# Mutations in a minibinder against a Dictyoglomus MIP18 family-like protein

The target was the MIP18 family-like domain-containing protein from Dictyoglomus.

Target sequence: MNLKEAIENKLKEIIDPEVGLDLVTLNTIDKLEVDNDGNVKIVFRPTTPFCPLGIQLALSIKKAVKEIEGVKNVDIEVVDFIFAEQANELLKNQ

Starting binder sequence: SARELLKRVLSRVAAEIADFLARVERNGYSPRDGRRFIRAVKELLSQIDPEEARILLQVVEAGLEEAARQGVRAVIIFLRDLRKFFEDLAQQ

Computed backbone of the complex, before any changes:
């Protein structure tokens, strides 16, 4: 199993608490890129663009993916979300 | 500790949100009550890291402003989600 597959499997374990389904089933991961050095780029589109809980979900994605062996850096971009800037600022402090 | 202070402040913000939510459910939303709520949240957040306080206050202000534009039902939904957001942050 390559690193990208490991990350995909991890994302399937993360549940959106408002819907009760995992992030992959909900199609909230618009992009997942992994380079040979373990740098990860994720584009996350929350299911409810007005709900502040999308911030906490983005933080959870970063924490979970960073814990995977072989991951060096995780860059998450939150899109189509009223609090995208605030989420991205909080992600930098993680 | 700074972490214990953060948890306590976040819990107090959640409680403030719960109080405001109850008032809105009972009386509807008014801009005056919204401003009073924002001032209360800002004062509570003044006790934590200024950068984090700024970010969290932006969420509260922008979210309430947008919800108010949509109507009282949107305000109620937003406040319920906002309360949970702060409760969840307080548990981390």

All the structures and binding effects described here were predicted by computation, and none was measured.

1. The first mutant changed Ile77 to Lys on binder helix 4, where the isoleucine had made no lasting contact with the target. Basically, the mutation pushed predicted binding upward, and this mutant became the running best. Lys77 formed a salt bridge with Glu18 in a target loop, while binder Ala67 and Phe78 came away from target Phe50. Pairing that carboxylate with a positive charge probably outweighed the lost packing.

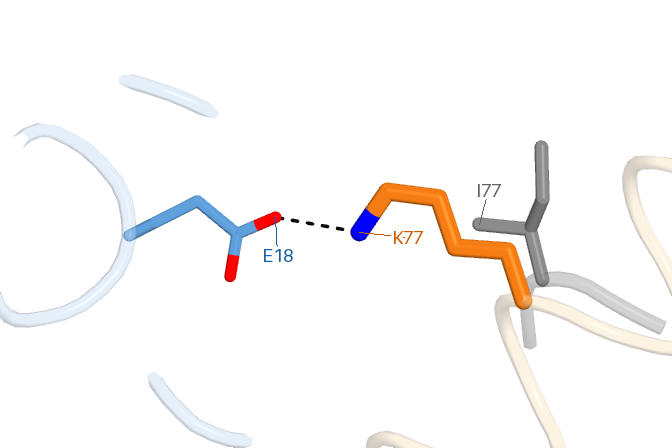
Ile77 to Lys beside target Glu18, with the old side chain in gray, the new one in orange and the target in blue. Throughout, dashed lines are the polar contacts of just the one model drawn; the description keeps to bonds found in a majority of the models.

2. Next came Phe85 to Leu, on helix 4, where the ring had rested on target Pro52, Ile55 and Gln56. Under this mutation, computed affinity went down sharply, and Phe85 stayed. Leucine held target Ile55 and Gln56 but missed Pro52. Other contacts shifted too: binder Leu56 met target Leu90, for instance, and binder Arg54 lost its salt bridge. In this setting, the smaller side chain seemed to alter how the binder sat.

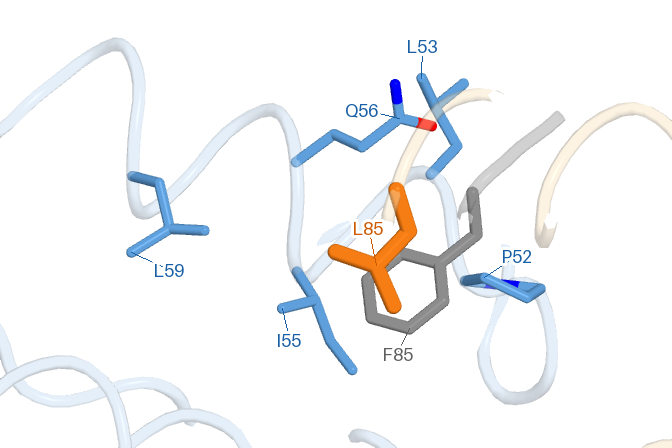
Phe85 to Leu, with target Pro52, Leu53, Ile55, Gln56 and Leu59.

3. Phe78 to Val replaced a helix 4 ring that lay against target Pro52. On this prediction, the mutation would make binding much weaker, so it was dropped. The mutant could not be placed reliably on the target, leaving no contacts to read. Valine is short and a poorer helix former, so it may have both left a gap and unsettled the helix.

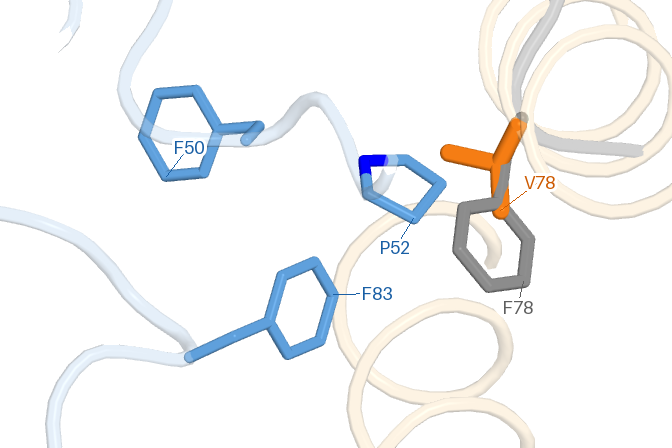
Phe78 to Val, laid onto the earlier design's pose, with target Phe50, Pro52 and Phe83.

4. Asp81 to Tyr removed a helix 4 carboxylate that touched target Cys51, Pro52 and Leu53 and sat near the like charge of Glu18. The modelled grip of this mutant loosened considerably, and Asp81 was retained. Tyrosine kept those three packing partners, reached target Pro17 and hydrogen-bonded to Glu18. However, binder Glu66, Leu82 and Lys84 each lost a contact, suggesting that the ring found room at the expense of packing elsewhere.

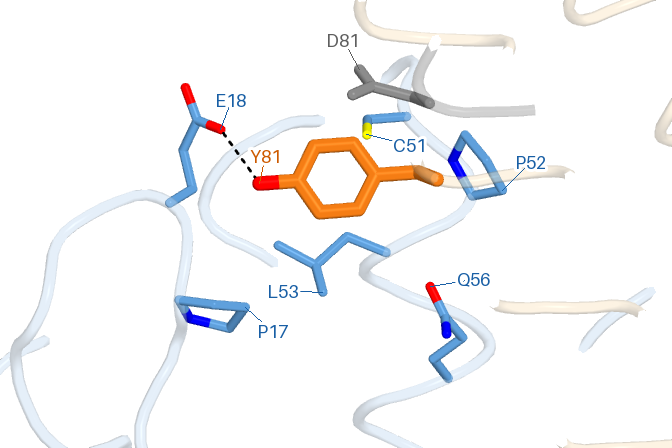
Asp81 to Tyr, with target Pro17, Glu18, Cys51, Pro52 and Leu53.

5. On binder helix 3, Ile55 to Met changed a residue nestled against Gln86, Glu89 and Leu90 of a target helix. The mutation was worth a look because it badly impaired predicted binding, and it was not kept. Methionine still met target Gln86 and Glu89 but no longer Leu90, the only hydrophobic partner of the three. The branched isoleucine probably fitted that surface better than a flexible, unbranched chain.

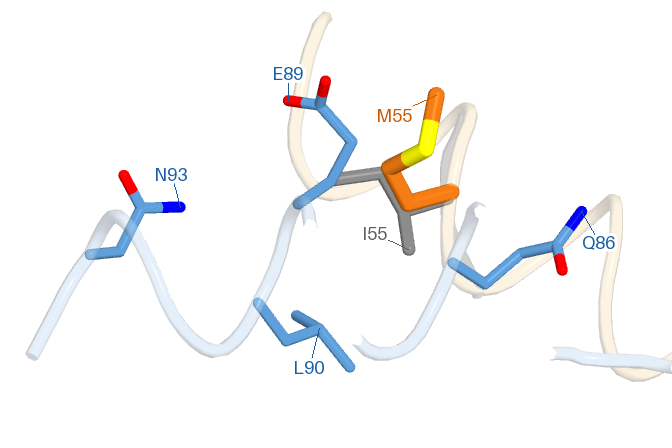
Binder Ile55 to Met, facing target Gln86, Glu89, Leu90 and Asn93.

6. A turn further along helix 3, Val59 to Ile added one carbon to a side chain in contact with target Ile55, Phe83 and Gln86. In essence, this pushed computed binding downward, and the running best was unchanged. Isoleucine touched the same three residues, so the contacts did not explain the loss. Possibly valine already filled the available space.

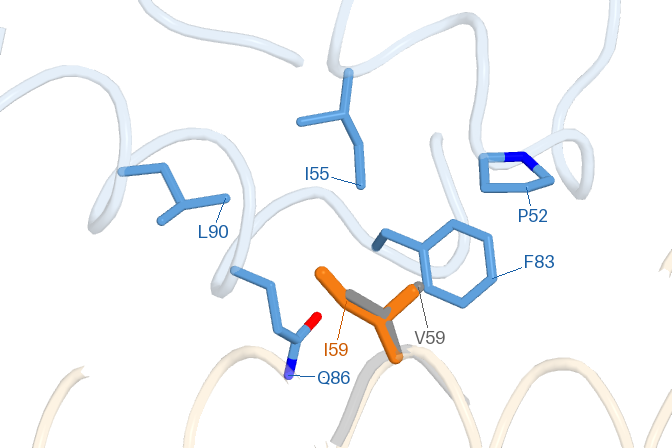
Val59 to Ile among target Pro52, Ile55, Phe83, Gln86 and Leu90.

7. Asp88 to Trp lay toward the end of helix 4, where the aspartate had touched only target Gln56. With this mutation, predicted affinity went up markedly, and Trp88 joined Lys77 in the running best. The indole kept Gln56 and extended to target Leu59, although binder Phe85 slipped off target Pro52. The likely gain was burial of a nonpolar patch that the short, charged aspartate could not cover.

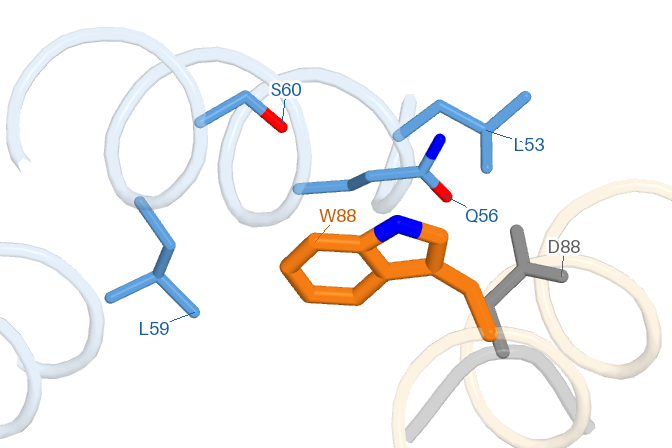
Asp88 to Trp, with target Leu53, Gln56, Leu59 and Ser60.

8. Arg54 to Ser took away a helix 3 side chain that formed a salt bridge with target Glu89. By this prediction, binding would be much the same, and the running best kept its arginine. Serine made no persistent contact with the target. The bridge apparently contributed little, as often happens when water competes for a pair of charges.

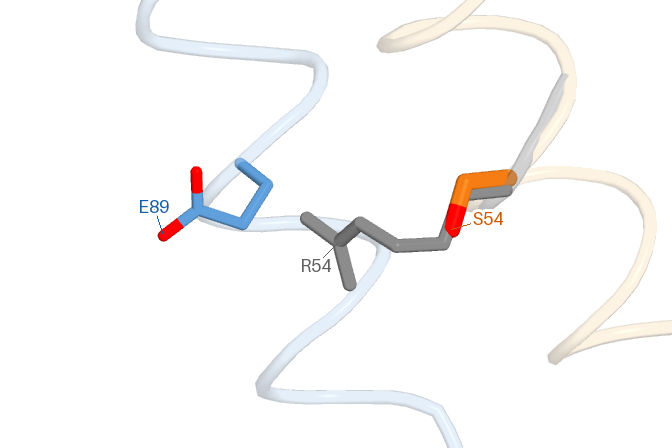
Arg54 to Ser, opposite target Glu89.

9. Phe78 to Trp enlarged a helix 4 ring that, in the current running best, lay against both target Phe50 and Pro52. The mutant's computed grip on the target loosened, so Phe78 remained. Tryptophan kept both partners, but binder Lys84 parted from target Leu53. Taken with the valine result, this suggested a site sized for phenylalanine, with little tolerance in either direction.

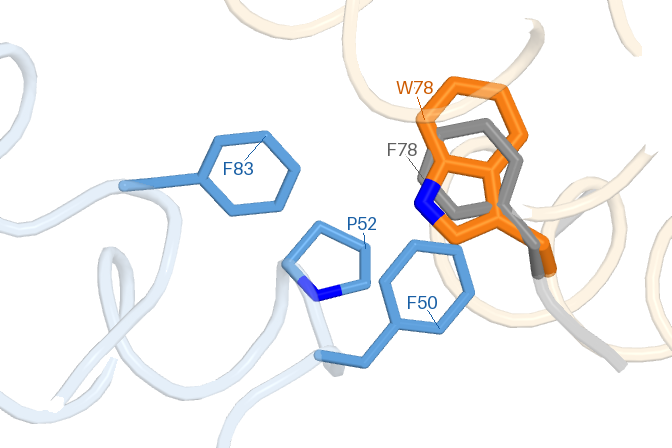
Phe78 to Trp, with target Phe50, Pro52 and Phe83.

10. This mutant combined Lys77 to Gln with Trp88 to Phe, both on helix 4. The lysine had paired with target Glu18, and the tryptophan had covered target Gln56 and Leu59. The pair merited a look because it impaired modelled binding, and neither mutation was carried forward. Gln77 had no stable partner, whereas Phe88 still reached both residues. The lost salt bridge was the visible difference, but the smaller ring may also have cost something, and the two effects could not be separated.

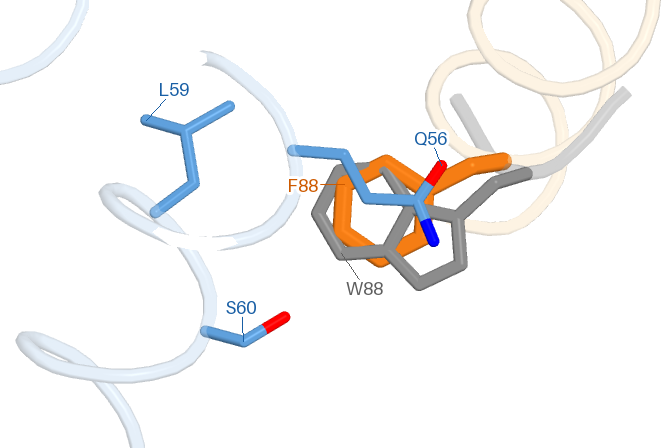
Trp88 to Phe, with target Gln56, Leu59 and Ser60.

11. Leu82 to Tyr altered another helix 4 residue that leaned on target Pro52. Put simply, it drove predicted binding steeply downward and was discarded. Tyrosine kept Pro52 and added target Phe83, and binder Phe85 regained Pro52. Meanwhile binder Gln58, Phe78 and Asp81 lost their packing against target Gln86, Pro52 and Leu53, respectively. As at position 81, a bulky ring seemed to displace its neighbours.

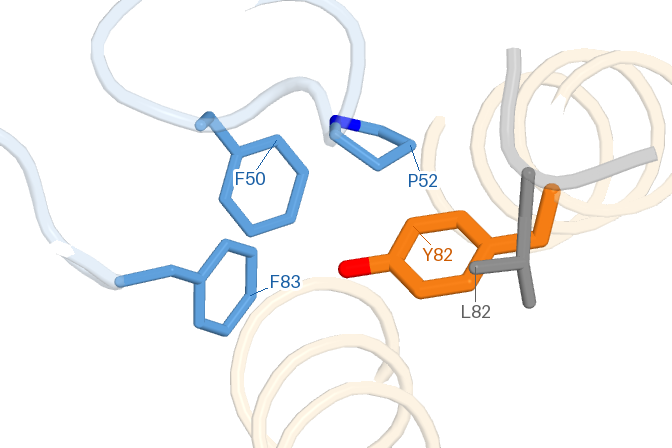
Leu82 to Tyr, near target Phe50, Pro52 and Phe83.

12. Trp88 to His put a smaller, more polar ring where the indole had spanned target Gln56 and Leu59. Under this mutation, expected affinity went down, and Trp88 stayed. Histidine reached only Gln56, and binder Phe85 traded target Gln56 for Pro52. Both histidine and the original aspartate missed Leu59, which supported the idea that covering this leucine mattered.

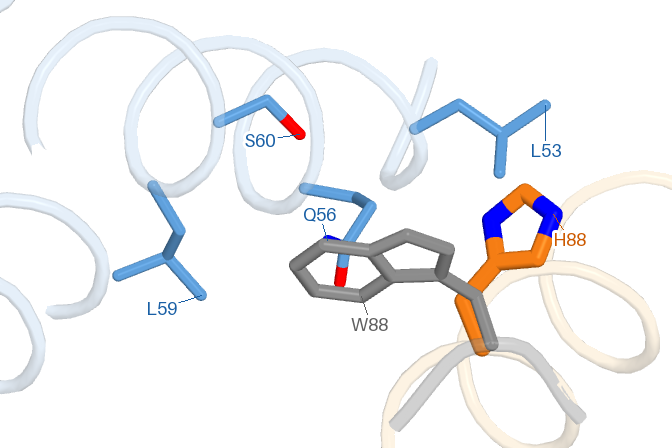
Trp88 to His, with target Leu53, Gln56, Leu59 and Ser60.

13. Two mutations on binder helix 3 came together, Ile55 to Asn and Val59 to Phe. The isoleucine had contacted target Gln86, Glu89 and Leu90, and the valine target Ile55, Phe83 and Gln86. On this prediction, the pair would make binding far weaker, and both were left behind. No trustworthy bound arrangement emerged. A polar amide facing Leu90 or a large ring in the valine's place could each have been responsible.

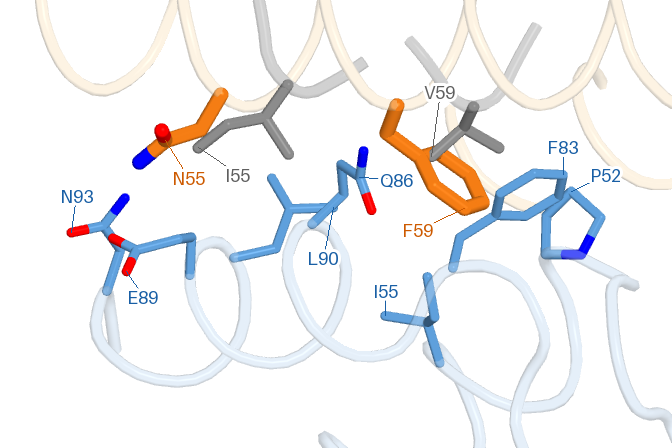
Binder Ile55 to Asn and Val59 to Phe, with target Ile55, Phe83, Gln86, Glu89 and Leu90.

14. Ala62 to Leu on helix 3 was paired with Phe85 to Leu on helix 4. The alanine had only grazed target Ile82 and Phe83, while the phenylalanine lay on target Ile55 and Gln56. The double mutant's predicted grip tightened, and it became the running best. Leu62 settled against both hydrophobic loop residues, and Leu85 touched target Pro52 as well as Ile55 and Gln56. Phe85 to Leu alone had fared very poorly, so added bulk at 62 may have complemented reduced bulk at 85. But that earlier mutant also lacked Trp88, and Leu62 was never tried alone, so the gain could be assigned only to the pair.

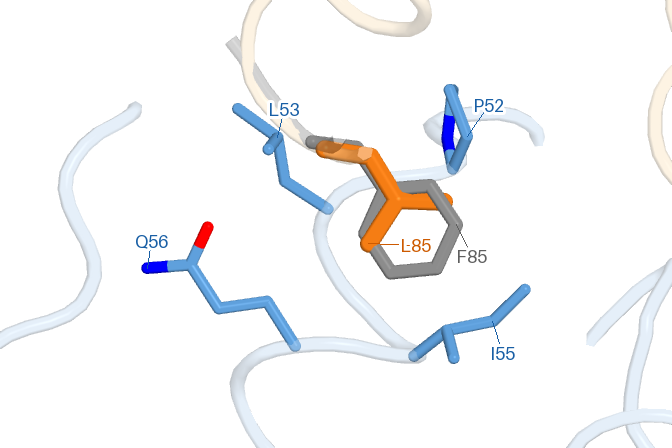
Phe85 to Leu, with target Pro52, Leu53, Ile55 and Gln56.

15. Val13 to Ile, on helix 1, accompanied Glu66 to Tyr, on helix 3. The valine had no regular target contact, and the glutamate lay against target Phe50 and Ile82. This combination was of interest because it hardly moved computed binding, and the running best stood. Ile13 likewise found no partner, and Tyr66 kept the same two. Unless the mutations offset each other, an aromatic ring offered little there beyond what glutamate's methylenes supplied.

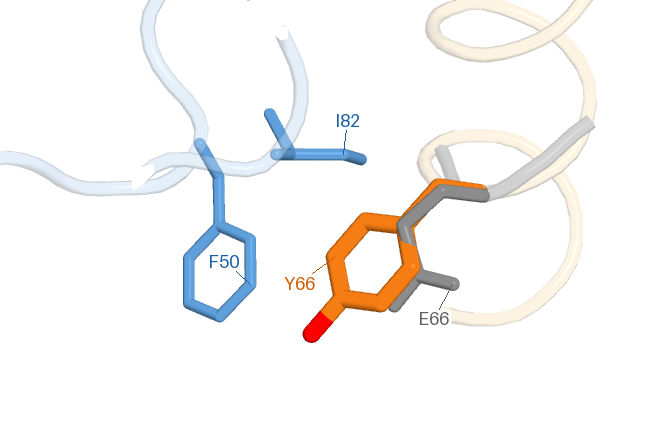
Glu66 to Tyr, beside target Phe50 and Ile82.

16. Val59 to Leu and Leu85 to Tyr changed helices 3 and 4 at once. Both old residues had touched target Ile55, with the valine also on target Phe83 and Gln86 and the leucine on Pro52 and Gln56. Basically, the pair pushed predicted binding a long way down and was not adopted. The mutant's position on the target was too uncertain to interpret. Crowding around target Ile55 was plausible, since both side chains grew, but neither could be singled out.

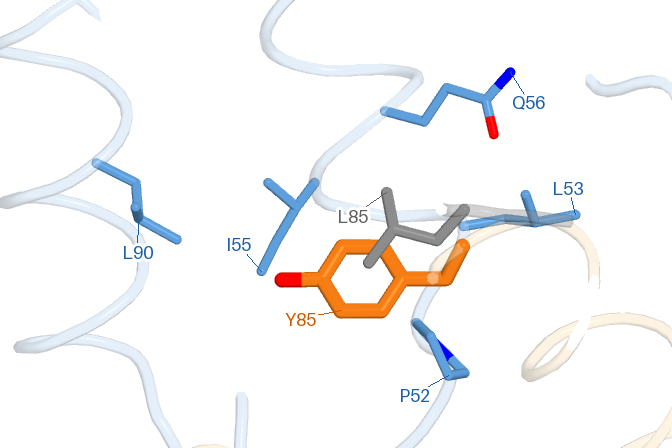
Leu85 to Tyr, with target Pro52, Leu53, Ile55, Gln56 and Leu90.

17. Glu51 to Thr removed a negative charge on helix 3 that sat close to target Glu89. Under this mutation, modelled affinity held about steady, and Glu51 was left in place. Threonine made no consistent target contact. Any repulsion between the two glutamates was probably too weak for its removal to matter.

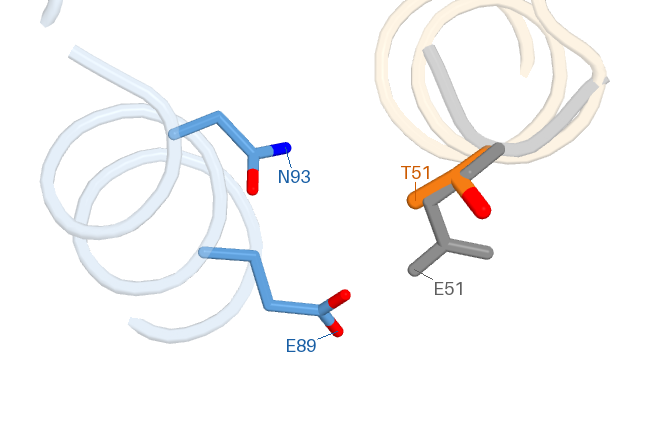
Glu51 to Thr, near target Glu89 and Asn93.

The best design overall was mutant 14, which carried Ala62 to Leu, Ile77 to Lys, Phe85 to Leu and Asp88 to Trp. It was predicted to bind far better than the starting design, with a confidently modelled interface.

Final binder sequence: SARELLKRVLSRVAAEIADFLARVERNGYSPRDGRRFIRAVKELLSQIDPEEARILLQVVELGLEEAARQGVRAVIKFLRDLRKLFEWLAQQ

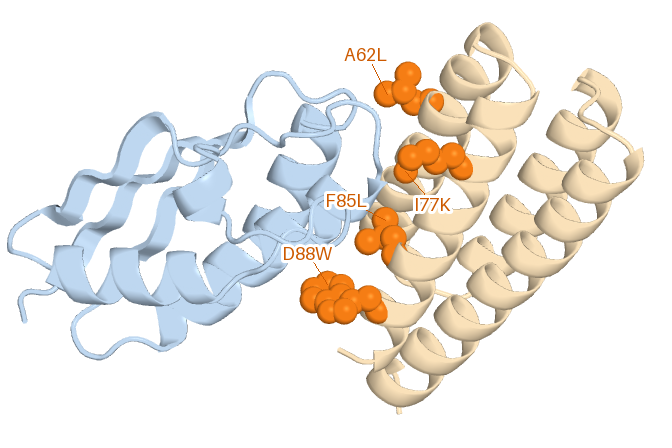
The whole final complex, with the target in pale blue, the binder in pale orange and the side chains that differ from the start as orange spheres.

The predictions favored a closely fitted, largely hydrophobic face built from binder helices 3 and 4. On helix 4, that meant Phe78, a small Asp81 and Leu82 around target Pro52, flanked by a positive charge at 77 for target Glu18 and a large aromatic at 88, preferably tryptophan, for target Gln56 and Leu59. On helix 3, they favored isoleucine at 55 against target Leu90 and a compact valine at 59, while Gln58, which was never varied, hydrogen-bonded to target Gln86. Leucines at 62 and 85 were favored as a pair alongside Trp88, the first meeting target Ile82 and Phe83 and the second target Pro52, Ile55 and Gln56.

The binder's charges at 51 and 54, near target Glu89, made little predicted difference. The changes to avoid were tyrosine at 81 or 82, extra bulk at 59, valine or tryptophan at 78, methionine at 55, a smaller polar residue at 88, and leucine at 85 without the accompanying mutations. Around target Pro52 especially, a larger side chain could gain contacts of its own and still weaken predicted binding, apparently by disturbing those of its neighbours.